User: The target is a DUF2267 domain-containing protein from Hyphomicrobiales, or possibly one domain of it. What is its binding site like, and where does this 88-residue minibinder start out?

Target: MDNVIARVATAANLSPEVARKTVALIADFIQREASEEAVKDLWEKAPELHAIVASGDRTGGEGMGFGLKGLMGIATGAMGGGGLMALGGELMGLGLSMDQIQTSGREVFAYAREVAGDQIIGEIAASIPGISQFI

Starting binder: SEEEEDEGLSEEEREERRKRRLARAARLFIELVRFQVGVDPDPRRFIRRLRRAIERYIREPGDEFSPEDRRIFRRVLRRFRELERRLA

Predicted structure:
Amino acid sequence: MDNVIARVATAANLSPEVARKTVALIADFIQREASEEAVKDLWEKAPELHAIVASGDRTGGEGMGFGLKGLMGIATGAMGGGGLMALGGELMGLGLSMDQIQTSGREVFAYAREVAGDQIIGEIAASIPGISQFI
Amino acid sequence: SEEEEDEGLSEEEREERRKRRLARAARLFIELVRFQVGVDPDPRRFIRRLRRAIERYIREPGDEFSPEDRRIFRRVLRRFRELERRLA
């Protein structure tokens, strides 16, 4: 748990608090977008990551500002809900740059691969279009 | 929050801060769109659907949609046309 948060904080140059929220948002995104079976398998192998999602600390839109929230809301509605763009908007709302977002995603997936193995990460990648750049 | 930060400011200062925040929001949104275009399997469709959604909203906006919000949305649409041309 603290290991993945510390890794993200170091790699993406984020405060521990922002890193924790970042990890929570990415893990919640995986839970929402990946297949139910892949998510179940992941949580069995990575209970610490699951605990971060379960804590409910997902206040990613707080720093986004009115204009960006409006644009993201329109975009999300037009495209049928979540997805990588919605996650990106949430993380930019925390203050992350695009480079920090990409680094954070790669670190979370690197952690998940270490604890859950290549097969589970492959299942997640197959169920979320566009996610392979982080794996 | 942003409202709390604005409390000690004159009306002119509040409006100028709001304008800067909106301009930054447009830049950030365009960065997200460019990122998604780079990873989307059908980026032309993605941009077209997003553009149409924004155009639809501009025609029948919510009550709090200001003239400055409209200018920002139009700037975003102009950038979408540039992105569409690069994908042609």

Expert: The site is mostly helical and hydrophobic, rich in methionine, leucine and glycine. The binder's second helix lays A25, L28, F29, L32 and F35 across it, with F46, R49, L50 and Y57 joining from the third helix and F73 from the fourth. All structures here are computed, as is every verdict on whether binding rises, falls or holds; nothing is measured.

User: Each round is compared with the parent, the best design so far. Would the binder be predicted to bind better or worse after E2V?

Expert: Neither; it should be similar. Position 2, in the binder's first helix, makes no steady target contact as glutamate or valine, so losing the charge probably matters little. The starting design remains the parent.

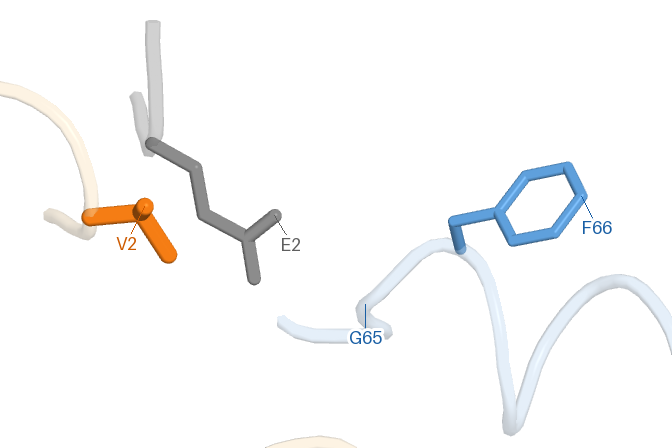
E2V near target G65 and F66, with the old side chain gray, the new one orange and target residues blue. The close-ups each come from a single predicted structure, whose polar contacts are dashed; the description keeps to bonds found in a majority of the models.

User: Rank E31Y against the parent: which is expected to bind more strongly?

Expert: The parent, so E31 stays. This second-helix glutamate only grazes target M92 and M98. The tyrosine variant cannot be placed confidently on the target, so poor room for a bulky ring is only a guess.

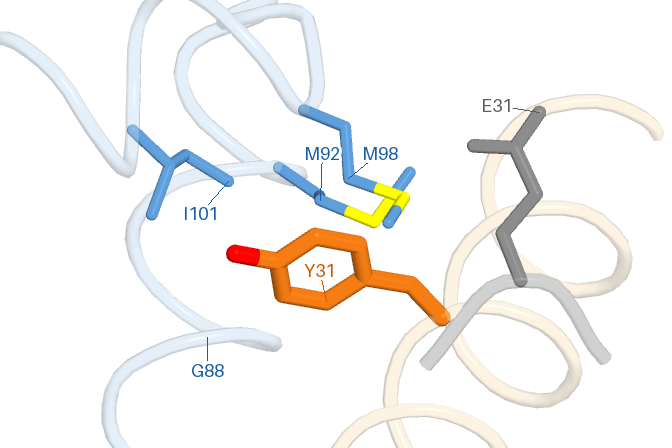
E31Y with target G88, M92, M98 and I101.

User: Is F73Y predicted to be harmful or helpful to the complex?

Expert: Helpful, and it joins the parent. Binder F73 lies against target L71 and I74; tyrosine keeps only L71, while binder V39 gains contact with target G130. The hydroxyl may suit a partly exposed position, though the contacts don't clearly explain the gain.

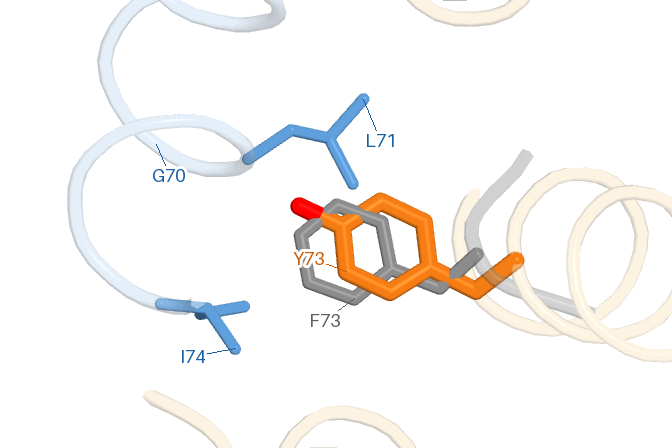
F73Y with target G70, L71 and I74.

User: Is predicted binding diminished in the L28Q variant?

Expert: No, it is enhanced, and Q28 is carried forward. Leucine rests on target M92, whereas glutamine reaches both M92 and L68. Its longer, flexible side chain plausibly spans the two while leaving its polar tip near water.

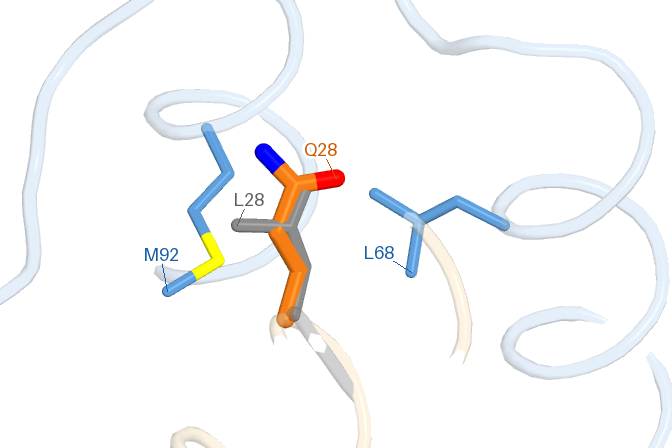
L28Q with target L68 and M92.

User: Would binding be better or worse after E2N?

Expert: Neither, by prediction, so the parent is unchanged. Binder E2 now brushes target G65 and F66, and the shorter asparagine has no lasting contact. Such a faint touch seems to be worth little.

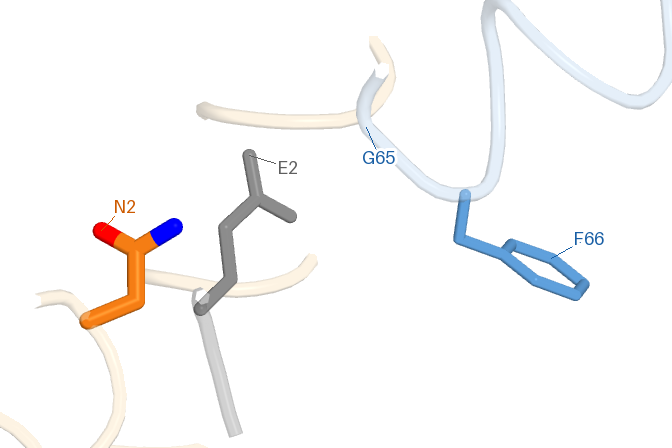
E2N near target G65 and F66.

User: How does Q28V rank against the parent?

Expert: The parent is predicted to bind more strongly and keeps Q28. Valine holds target M92 but loses L68, and binder F35 loses target M98. A short, branched side chain probably lacks the reach needed here.

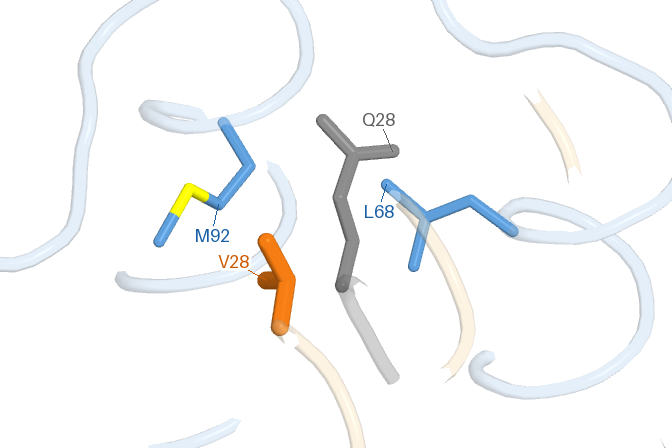
Q28V with target L68 and M92.

User: Does F29M harm or help the complex?

Expert: It is predicted to harm it, so F29 stays. The ring sits among target L71, M72, A75 and M85. Methionine loses M72, and binder L32 loses M85, although binder E31 picks up M92. A broad, rigid ring likely fills this hydrophobic hollow better than a flexible chain.

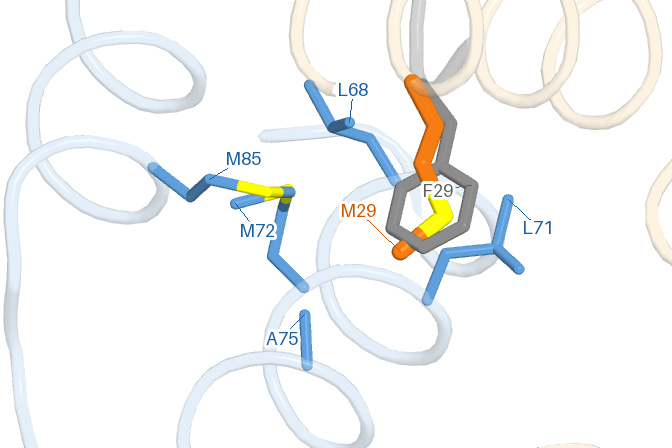
F29M with target L68, L71, M72, A75 and M85.

User: Is binding diminished with L32F?

Expert: Yes, in the predictions, and L32 is retained. Leucine nestles against target M85, G88 and M92. Phenylalanine adds M72 and M98, and binder D69 meets target F66, but binder F29 loses M85 and F35 loses F134. The larger ring seems to make its contacts at its neighbors' expense.

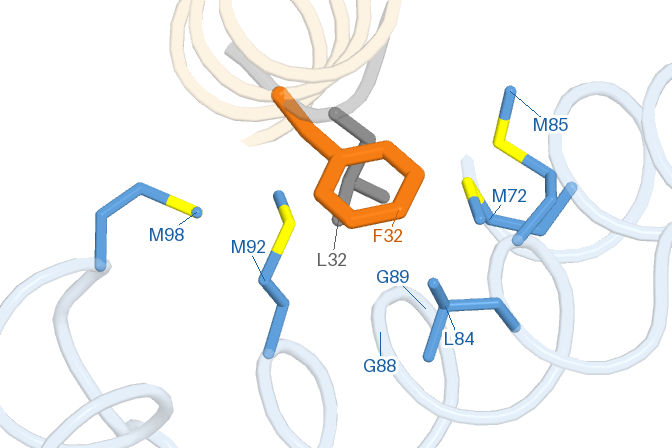
L32F with target M72, L84, M85, G88, G89, M92 and M98.

User: Would the binder do better or worse after F35K?

Expert: Far worse, the predictions say, so the parent stands. Binder F35 is tucked against target L84, M98, Q133 and F134, while the lysine variant has no reliable placement. Putting a charge in that largely greasy pocket is probably costly.

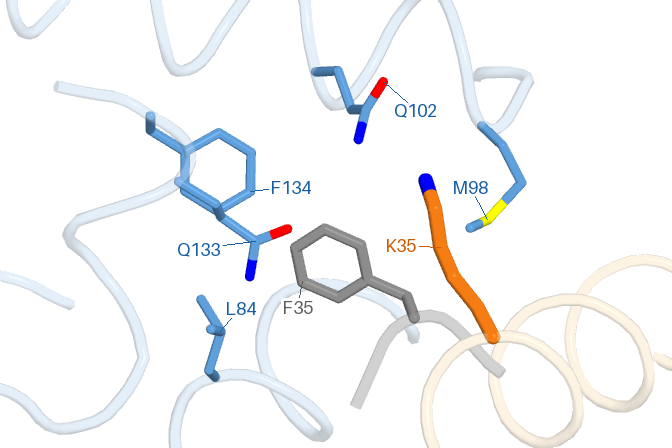
F35K with target L84, M98, Q102, Q133 and F134.

User: Which ranks higher, F35Y or the parent?

Expert: The parent appears to be the stronger binder in the models, and F35 stays. Tyrosine keeps target M98 and Q133 and forms a hydrogen bond to Q133, but gives up L84 and F134. As with lysine, a polar end seems a poor trade for hydrophobic packing.

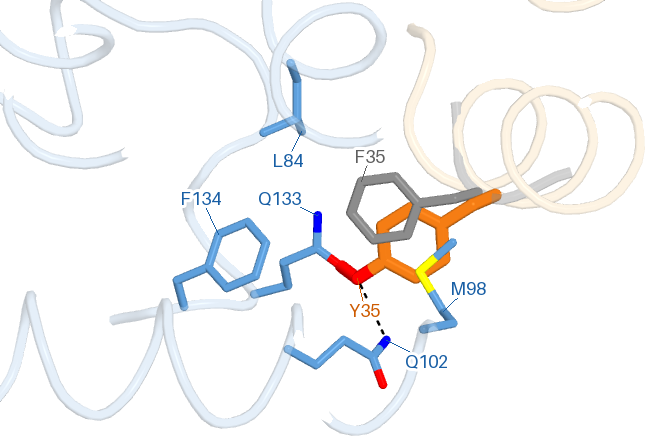
F35Y with target L84, M98, Q102, Q133 and F134.

User: Is P61Y helpful or harmful?

Expert: Very harmful by prediction, so it is dropped. Binder P61 sits in a loop with no steady target contact, and the variant's position on the target is uncertain. Contacts don't explain this; proline's rigid backbone may help set the turn between the third and fourth helices.

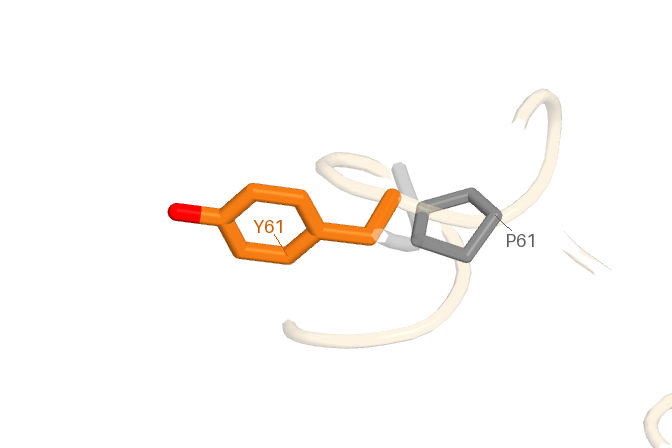
P61Y, with the variant laid onto the earlier design's pose and no target residue close enough to draw.

User: Does F46L diminish binding?

Expert: No, predicted binding is about the same, and the parent keeps F46. The ring touches target M79 and M85, leucine only M79. Meanwhile binder L50 gains M79 and V39 gains Q133, which may make up for the smaller side chain.

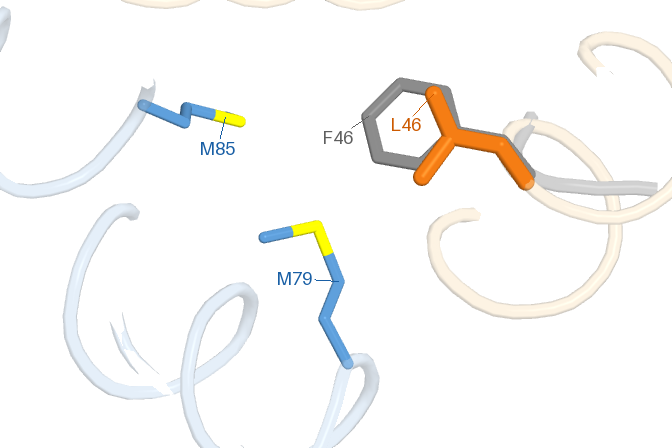
F46L with target M79 and M85.

User: Better or worse after E64I?

Expert: Neither; expected binding is similar, and E64 stays. This binder loop residue just skims target F66, and isoleucine makes no steady contact. Added hydrophobicity presumably buys nothing without a surface to rest on.

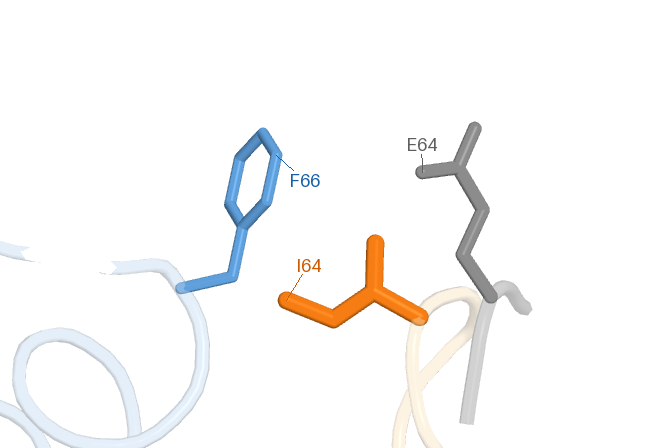
E64I near target F66.

User: Rank A25G against the parent.

Expert: The variant is predicted to bind far more strongly and becomes the parent. Binder A25 presses on target G67 and L68, whereas glycine only lightly touches these and L71. Elsewhere, binder E2, R18 and R21 all gain contact with target F66. Glycine usually destabilizes a helix, but removing the methyl group may let this one settle closer, bringing those side chains onto the F66 ring.

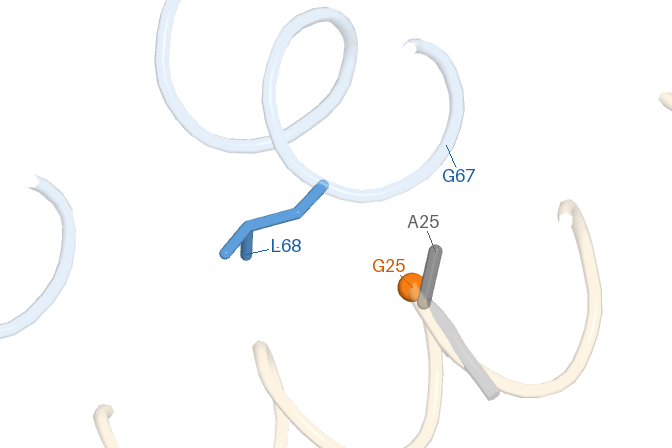
A25G with target G67 and L68.

User: What about R18P, harmful or helpful?

Expert: Strongly harmful in the predictions, so R18 is kept. Arginine lies against target F66; proline has no steady contact, and binder E2 and R21 lose F66 too. Proline lacks both arginine's reach and the backbone NH needed for helical hydrogen bonding, so it may distort the second helix as well.

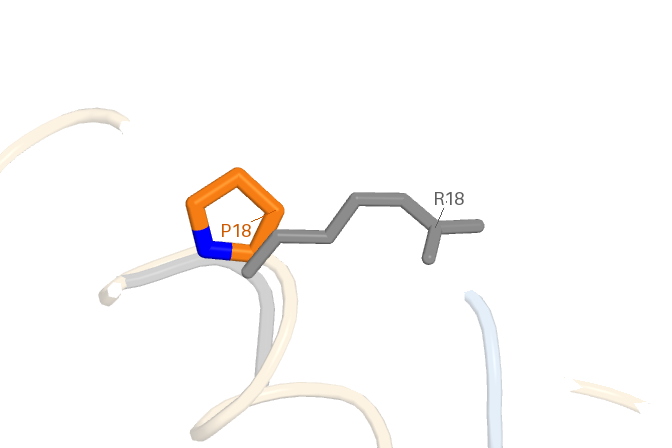
R18P, with the old binder laid onto the new pose and no target residue close enough to draw.

User: Is binding diminished in the S10P+D69K+L83I variant?

Expert: No, it is predicted to be enhanced, and all three mutations enter the parent. Binder position 10 is in a loop, and 69 and 83 are in the fourth helix. None steadily touches the target before or after, so contacts offer no explanation. A stiffer loop, altered charge or different internal packing could contribute, but no single mutation can be credited.

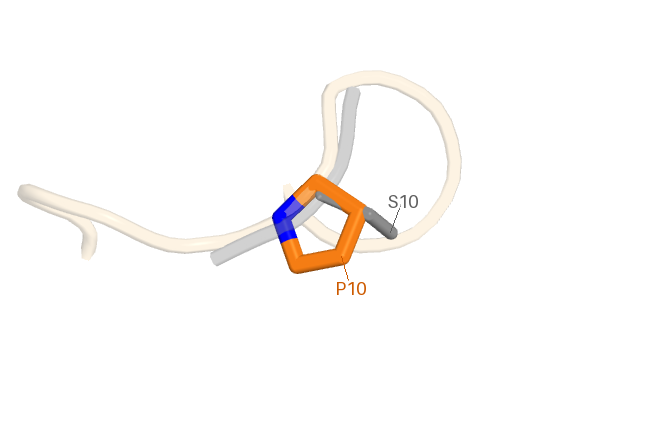
S10P, with no target residue close enough to draw.

User: Would the binder bind better or worse after Q28N?

Expert: Worse, according to the prediction, so Q28 stays. Asparagine touches target L68 and M92 just as glutamine does, so the contacts alone don't explain it. Being one carbon shorter, it may hold its amide too near those hydrophobic residues, and it is also less comfortable in a helix.

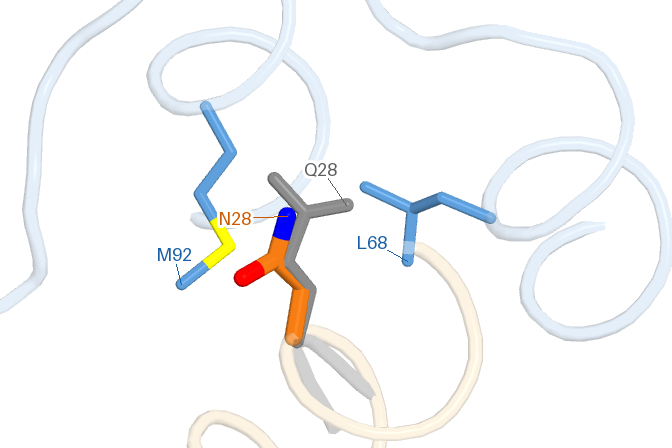
Q28N with target L68 and M92.

User: Which design is best overall?

Expert: The one carrying S10P+A25G+L28Q+D69K+F73Y+L83I. It is predicted to bind far better than the start, with a confidently modelled interface.

Final binder: SEEEEDEGLPEEEREERRKRRLARGARQFIELVRFQVGVDPDPRRFIRRLRRAIERYIREPGDEFSPEKRRIYRRVLRRFREIERRLA

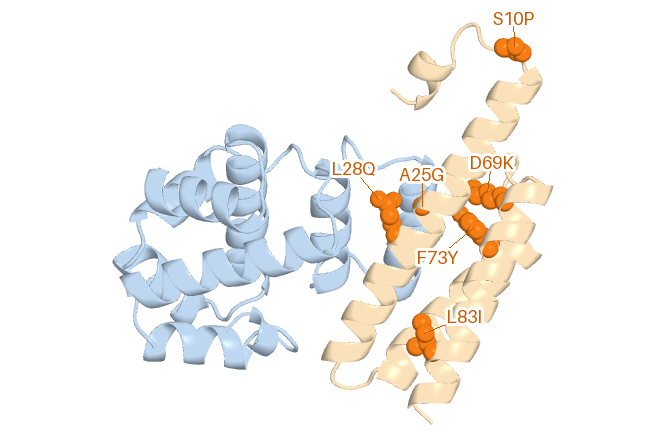
The whole final complex, with the target pale blue, the binder pale orange and side chains that differ from the start as orange spheres.

User: So what does this target want from a binder?

Expert: The predictions favor a helix with a closely fitted hydrophobic face. Binder F29 supplies a ring for the hollow around target L71, M72, A75 and M85, L32 a medium-sized side chain over G88, and F35 a nonpolar ring by M98 and F134. Glycine is preferred to alanine at binder position 25, opposite target G67 and L68, and glutamine does best of the residues tried at 28, between target L68 and M92.

Around that core, binder E2, R18, R21 and L22 gather on target F66 in the final model, with E2 hydrogen bonding to its backbone. The neutral swaps at position 2 predate that arrangement, so they may not hold now. Binder Y73, favored over phenylalanine, ends up against target L71 and I74. Position 46 accepts phenylalanine or leucine by target M79, and binder R49 hydrogen bonds to the backbone of target A78, though it is never varied.

The predictions argue against shortening binder residue 28, trading the ring at 29 for methionine, placing aromatic bulk at 31 or 32, and adding charge or a hydroxyl at 35. They also disfavor proline at helical position 18, and tyrosine in place of the loop's P61, even though that proline has no steady contact with the target.